Editing a minibinder against PurS

The target is the phosphoribosylformylglycinamidine synthase subunit PurS from a Cloacimonadota bacterium.

Target sequence: MKASVFVKLKPSVLDPQGKAITSKLTELGYDSVMDVRVGKVIEIQFDESDKASVSEQVEKMCATMLANPNIEDYSYNIEIVE

Starting binder: SNYDFVEIRMKKEGMIMTIPGPGETMRELAEKTQKAANEARKRGDEEVSEILKTAAEVLKEMA

A model of the two together, with the target as the first chain:
């Protein structure tokens, strides 16, 4: 199984790379764009076939080590890789 | 492994996200973002295509 963990700065935290993109889009008149973030994807390979067990492990990793809860948000998906 | 992605939030409840595969540089992120723009153009999503193209150009300048 493979977990893909997406980590990005919270909306209230300045992201200079995301802001550069957002500023250019606003200059060009794309007012439909609210925000742009440049984040990190962390890919984790698991030998386990039990999706519930893998999901529990990924959640714990996110909460304790993969993201700083003060400044970052996270989400993840898990897929079977054969 | 660890690499960058770009997330574009729209003011409506929609969201456009570019998720690069393996290949973990800003240049590769820019290239994948441009590919996503090309695919959006093929679908007829012109605004999405131009938004992604603009993001790719800015990312290339950062690389």
């Amino acid at each position: 199984m493979k977990a893909s963990v997406f980590v990005k700065l919270k909306p209230s935290v300045l992201d200079p790379q995301g802001k550069a993109i957002t500023s250019k889009l606003t200059e060009l008149g794309y007012d439909s764009v609210m925000d742009v973030r440049v984040g990190k994807v962390i890919e984790i390979q698991f030998d386990e076939s039990d999706k519930a067990s893998v999901s529990e492990q990924v959640e714990k990793m996110c909460a304790t080590m993969l993201a700083n809860p003060n400044i970052e948000d996270y989400s993840y998906n898990i897929e079977i890789v054969e | 492994s660890n690499y960058d992605f770009v997330e574009i939030r729209m003011k409506k409840e929609g969201m456009i996200m570019t998720i690069p595969g393996p290949g973990e540089t800003m240049r590769e992120l820019a290239e994948k973002t441009q590919k996503a723009a090309n695919e959006a153009r093929k679908r007829g999503d012109e605004e999405v295509s131009e938004i992604l193209k603009t993001a790719a150009e800015v990312l290339k300048e950062m690389a």

All structures and outcomes here were computed rather than measured, so real binding may differ.

1. E47→I was a predicted loss for binding. In the starting design, this glutamate on the binder's second helix lay against target Y30 and hydrogen-bonded to target S32. Isoleucine cannot make that bond, and its β-branched shape may have suited the spot poorly. The variant could not be placed reliably on the target, however, so the cause remained uncertain. The starting design stayed the parent.

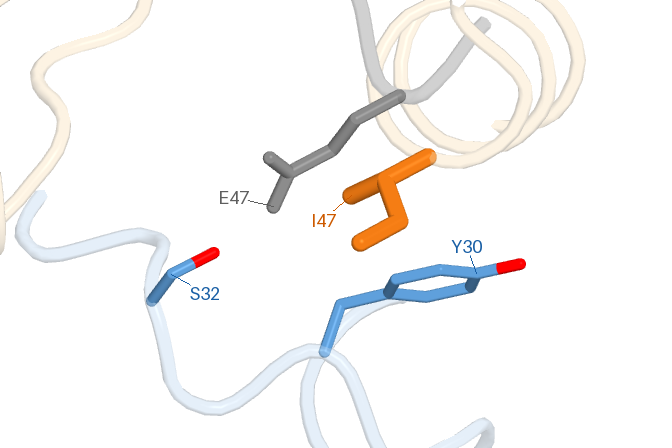
Binder edit E47→I beside target Y30 and S32, with the old side chain in gray, the new one in orange and target residues in blue. Throughout, dashed lines are the polar contacts of just the one model drawn; some don't hold up in repeat predictions, and the text doesn't count them.

2. For D4→P, the predicted affinity class was improved. D4 sat in the binder's first strand, which ran along a target strand, and formed a salt bridge with target K40. Proline gave that up and only grazed target G39 and K40, while binder M26 gained a contact with target V38. The salt bridge was evidently dispensable, perhaps because an exposed ion pair often does little more than repay the cost of displacing water. This variant became the parent.

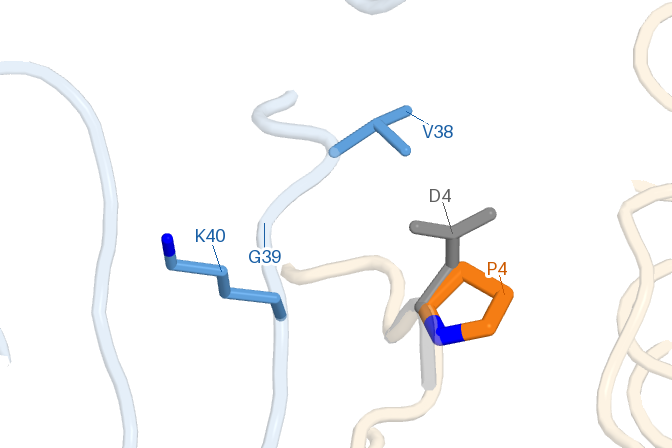
Binder edit D4→P with target V38, G39 and K40.

3. With P20→I, the modelled association with the target seemed to hold. Neither side chain at this position in the binder's second strand touched the target consistently. Elsewhere, binder P22 picked up target V41, while binder I8 lost target V33 and binder M26 lost target V38. The shuffle brought no net benefit, and the parent was kept.

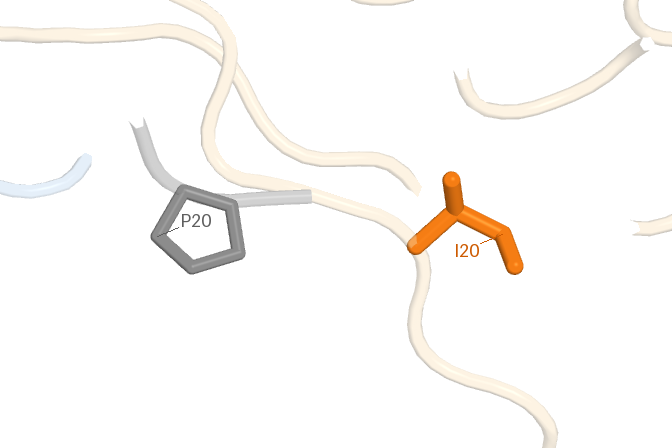
Binder edit P20→I, with the old binder laid onto the new pose and no target residue near enough to draw.

4. F5→S left a weaker binder in the prediction. From the binder's first strand, the phenylalanine had spread over target F6, G39, K40 and V41. Serine preserved the backbone hydrogen bond to target G39 but none of that packing, and binder E7 also stopped resting against target K8. Strand pairing alone appeared insufficient here. A glycine leaves open space on a sheet, and a broad aromatic ring is well shaped to cover it. The edit was dropped.

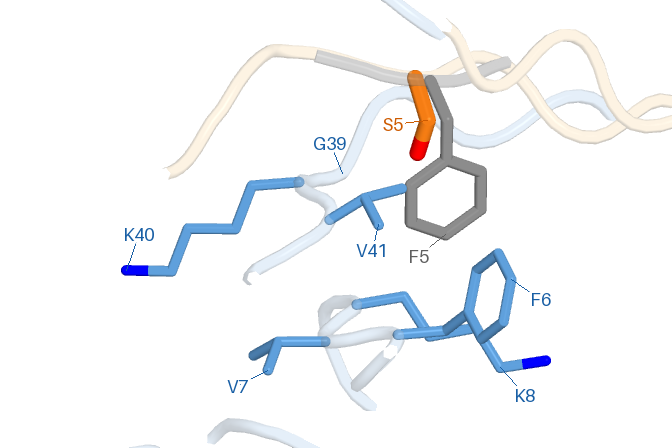
Binder edit F5→S facing target F6, V7, K8, G39, K40 and V41.

5. Against the target, the L29→G variant was predicted to perform worse than the parent. L29, in the binder's first helix, only brushed target V38, and glycine made no lasting contact. Binder M26 also came away from target V38, and binder E47 lost its packing against target Y30. Such scattered effects suggested that the leucine helped support the binder's own fold. Glycine would leave a hollow in place of the side chain and is also a poor helix former. The parent stood.

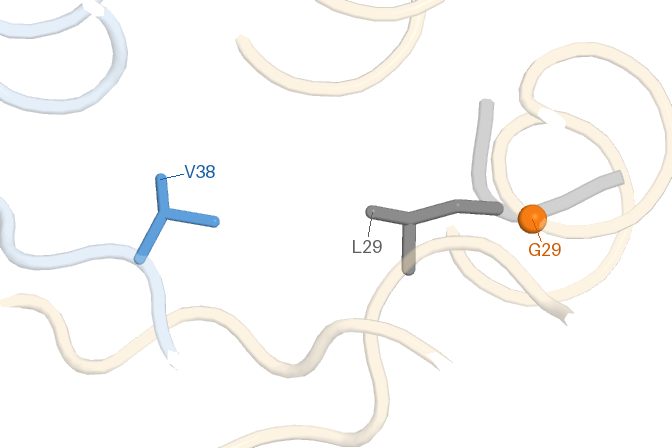
Binder edit L29→G near target V38.

6. A55→Y was a large predicted loss for binding. The alanine, on the binder's second helix, had just reached target I21, and the tyrosine variant had no trustworthy bound arrangement. A light contact does not necessarily mean there is room to fill. I would infer that this was a snug, nonpolar spot where a big ring interfered with the helix settling against the target. The edit was discarded.

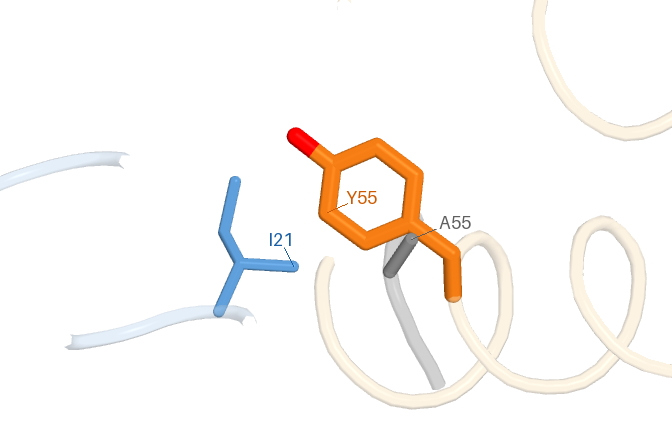
Binder edit A55→Y next to target I21.

7. The computed affinity class for P4→T was unaltered. Like proline, threonine only skimmed target G39 and K40. Since a quite different side chain did equally well, the gain in variant 2 probably owed more to removing aspartate than to anything special about the proline ring. The parent kept P4.

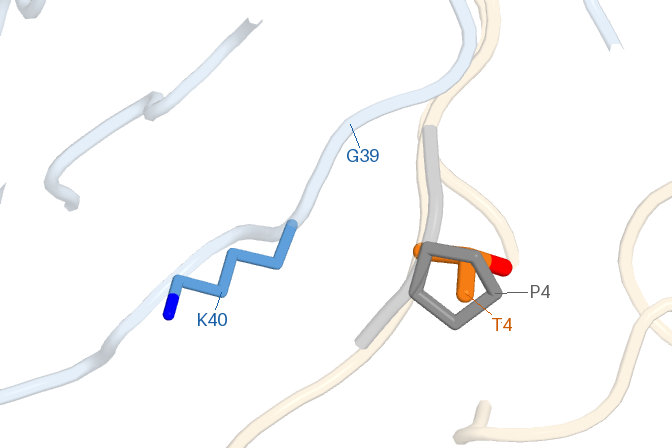
Binder edit P4→T beside target G39 and K40.

8. With P4→F + M10→I + A55→D, the modelled association seemed to deteriorate sharply. In the parent, P4 was in marginal contact with target G39 and K40, M10 at the far end of the first strand lay against target S32 and V33, and A55 grazed target I21. No dependable complex emerged for the variant. A charge beside target I21 was a plausible culprit, consistent with position 55 needing something small and nonpolar. But the added bulk at 4 or the branching at 10 could also have contributed. None of the edits was kept.

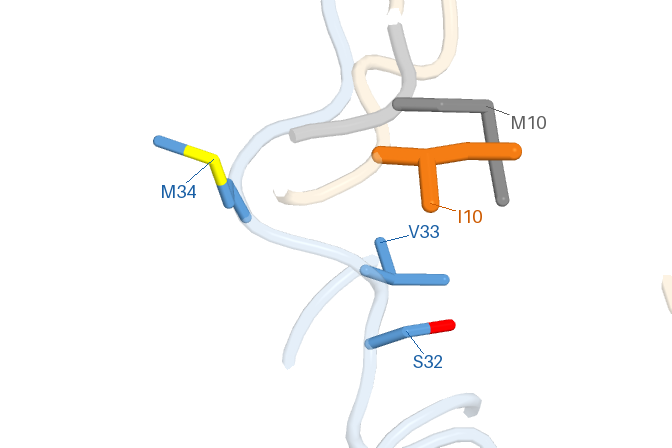
Binder edit M10→I, one of this variant's edits, with target S32, V33 and M34.

9. F5→Q made for a weaker predicted binder. Glutamine kept the backbone bond to target G39 and, unlike serine, still reached target K40 and V41. It no longer covered target F6 or G39, and binder E7 again lost its packing against target K8. With both a short and a longer polar replacement falling behind, the flat hydrophobic face of phenylalanine looked like the important feature. F5 stayed.

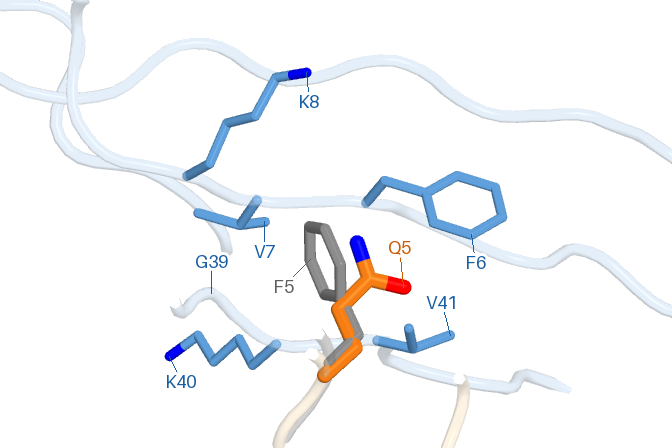
Binder edit F5→Q opposite target F6, V7, K8, G39, K40 and V41.

10. The R9→L + T54→V + V58→Y variant performed on par with the parent in the prediction. In the first strand, leucine removed a positive charge close to target K8 while keeping the backbone bonds to target M34 and D35 and the packing against M34. On the second helix, V54 retained target L25 and L28, and Y58 retained target A20 and I21, but both lost target K24. Binder I19 also met target F6, and binder P22 met target E43. The edits may each have been harmless, or relief of the charge repulsion may have offset the lost packing. The parent was unchanged.

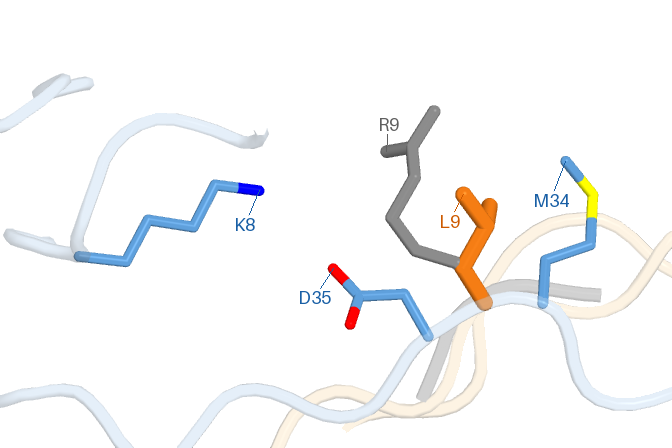
Binder edit R9→L, one of this variant's edits, with target K8, M34 and D35.

11. E47→L + T54→L + M62→N, all on the second helix, was predicted to be binding-neutral. L47 stayed against target Y30 without the hydrogen bond to target S32. L54 kept target L25 and L28 and exchanged target K24 for Y30. N62 only brushed target Q17 and A20, where methionine had rested against Q17, and binder I19 gained target F6. The bond to S32 was therefore not essential in this combination, which made its loss a doubtful explanation for variant 1. Leucine may suit the helix better than isoleucine, or the other edits may have compensated. The set was not carried forward.

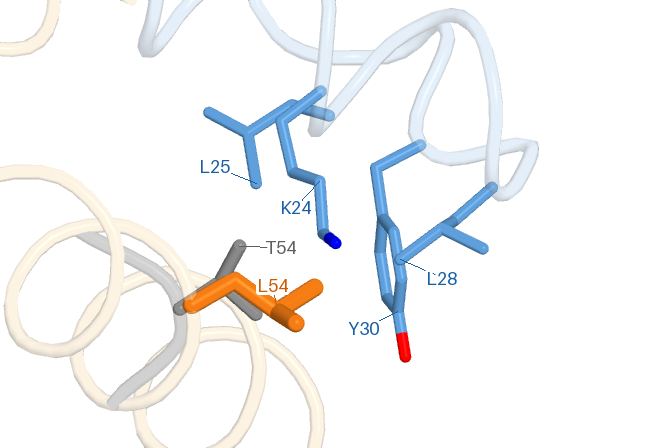
Binder edit T54→L, one of this variant's edits, with target K24, L25, L28 and Y30.

12. For L59→D, the predicted affinity class was compromised. The leucine, near the end of the second helix, had packed against target I21. Aspartate hydrogen-bonded to target Q17 instead, while binder A55 moved closer to target I21 and binder M17 reached target F6. These new contacts did not make up the difference, probably because a carboxylate is costly to desolvate and cannot replace leucine against a hydrophobic surface. L59 was retained.

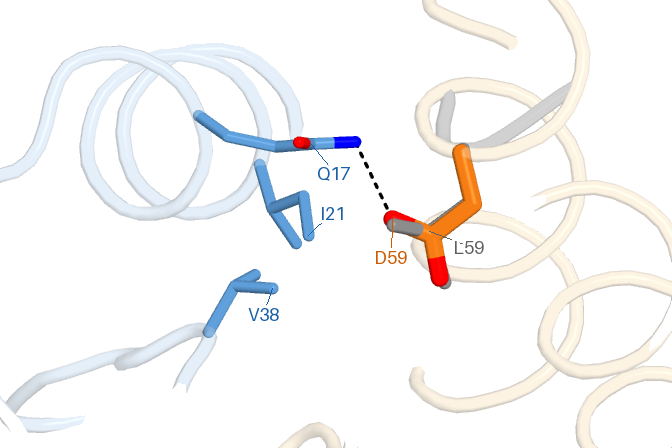
Binder edit L59→D with target Q17, I21 and V38.

13. With I51→W, the computed association seemed to deteriorate badly. From the second helix, I51 had nestled among target L25, Y30 and V33. The tryptophan variant could not be positioned with any confidence. The likely reading was that this hydrophobic pocket fitted a medium aliphatic side chain and could not take a rigid indole. The parent remained in place.

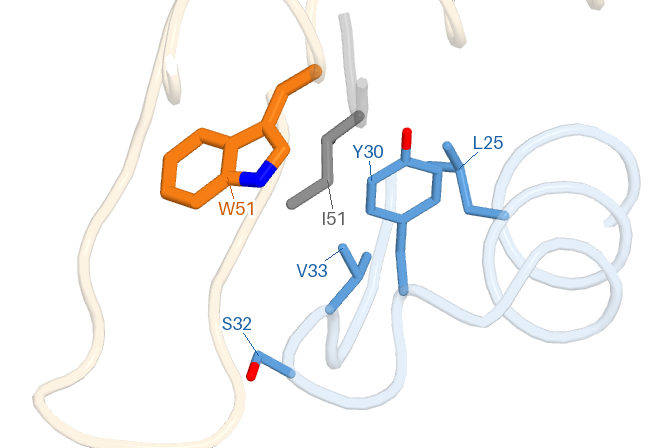
Binder edit I51→W among target L25, Y30, S32 and V33.

14. L29→K was predicted to leave a much weaker binder. The leucine's slight contact with target V38 gave way to a complex too uncertain to interpret. As with glycine in variant 5, the penalty seemed out of proportion to that contact. If L29 helped organize the binder's core at the edge of the interface, a charged lysine there would be especially disruptive. The edit was set aside.

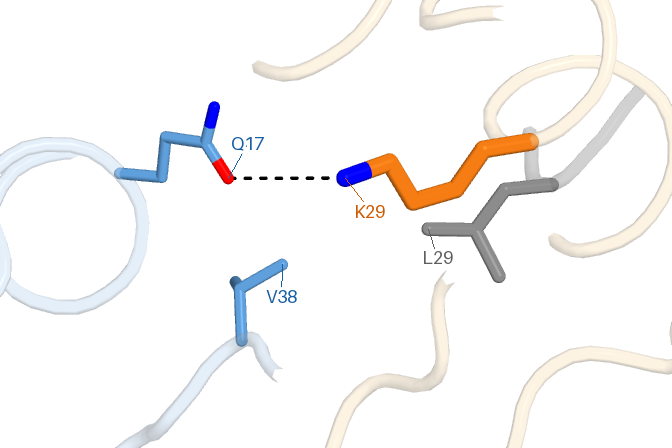
Binder edit L29→K with target Q17 and V38.

15. Against the target, the K32→A variant was predicted to perform far better than the parent. Neither lysine nor alanine at this first-helix position made a persistent target contact, and the only change noted was that binder M26 lost target V38. The contacts did not explain the gain. Alanine favors helices and may have steadied the binder's fold, but that is a guess. This variant, now carrying D4→P and K32→A, became the parent.

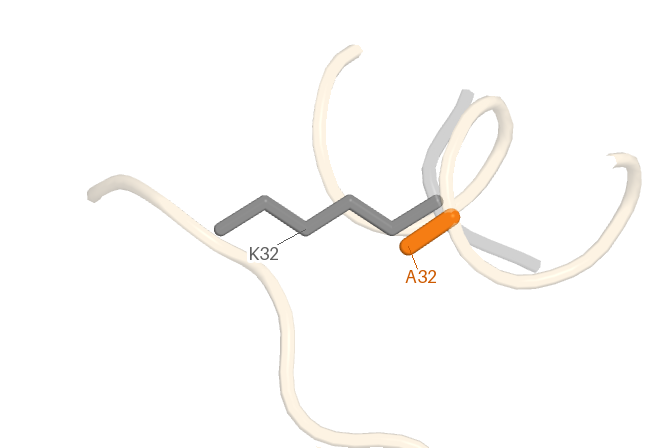
Binder edit K32→A, with no target residue near enough to draw.

16. R9→Y + I51→D + T54→N was a large predicted loss for binding. Y9 kept the backbone bonds to target M34 and D35 and shed the charge near target K8, while its packing moved from target M34 to D35 and R37. D51 abandoned target L25, Y30 and V33 to lie against and hydrogen-bond with target S32. N54 left target K24, L25 and L28 for packing and a hydrogen bond with target Y30.

The wider interface shifted too. Binder V6, V58 and M62 gained target V38, L25 and I21 respectively, while binder F5, I8 and K11 lost target V7, V36 and V33. Withdrawing from the hydrophobic patch around target L25 was the likeliest cause, though no single edit was isolated. The parent was kept.

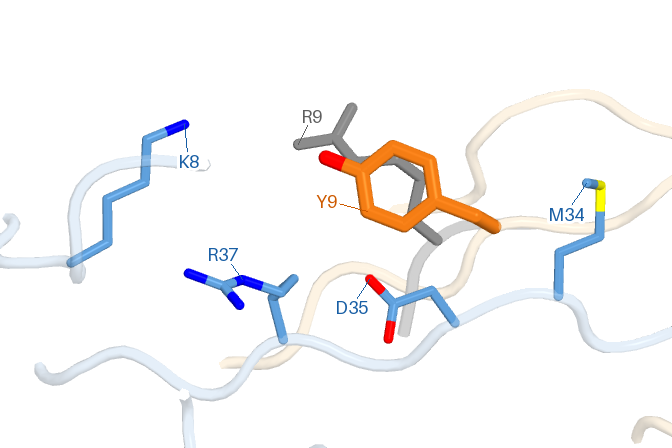
Binder edit R9→Y, one of this variant's edits, with target K8, M34, D35 and R37.

17. The predicted affinity class for I16→V + P20→E + E24→D was improved. Position 16 in the second strand and position 24 in the following loop had no regular target contact before or after. E20, however, lay against target F6 and V41, which proline had not done. That contact was packing rather than a salt bridge, presumably through the glutamate's methylene groups. Simply removing the proline had not helped in variant 3, so the new contact was a plausible contributor, but the credit belonged to the set. All three edits were kept.

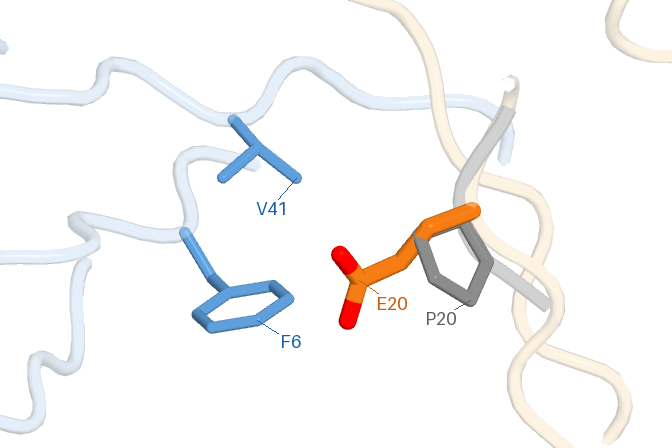
Binder edit P20→E, one of this variant's edits, with target F6 and V41.

The best design was variant 17, carrying D4→P + I16→V + P20→E + E24→D + K32→A. It was predicted to bind far better than the start, with a confidently modelled interface in which binder M26 again touched target V38.

Final binder: SNYPFVEIRMKKEGMVMTIEGPGDTMRELAEATQKAANEARKRGDEEVSEILKTAAEVLKEMA

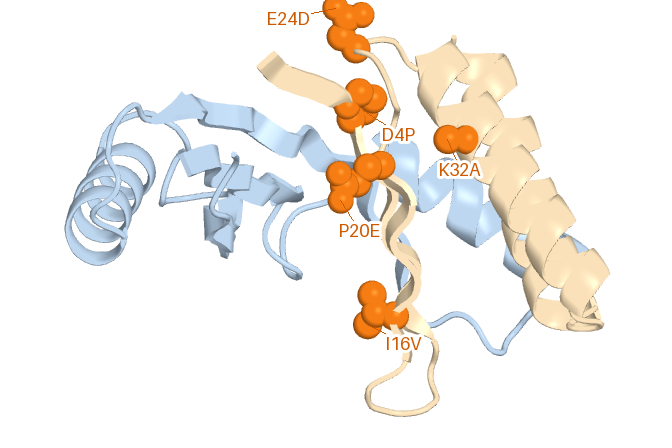
The whole final complex, with the target in pale blue, the binder in pale orange and side chains that differ from the start as orange spheres.

For this target, the predictions favored a binder strand paired along the target's sheet edge, with a helix covering the neighboring hydrophobic patch. Binder positions 1, 3, 5, 7, 9 and 11 made backbone bonds along target S32 to E43. The clearest side-chain preference on that strand was phenylalanine at 5, over target F6, G39 and V41. Binder E7 formed a salt bridge with target K8 but was never varied, while position 4 did better with proline or threonine than with an aspartate paired to target K40.

On the second helix, the predictions favored isoleucine at 51 for target L25, Y30 and V33, and alanine at 55 and leucine at 59 for target I21. Binder positions 9, 54, 58 and 62 accepted some changes in combination, as did 47 with leucine. In the supporting structure, the preferred residues were leucine at 29, alanine at 32, and V16, E20 and D24 together.

The predictions argued against polar residues at binder position 5, large aromatics at 51 or 55, glycine or lysine at 29, isoleucine at 47, and trading hydrophobic packing on the second helix for hydrogen bonds.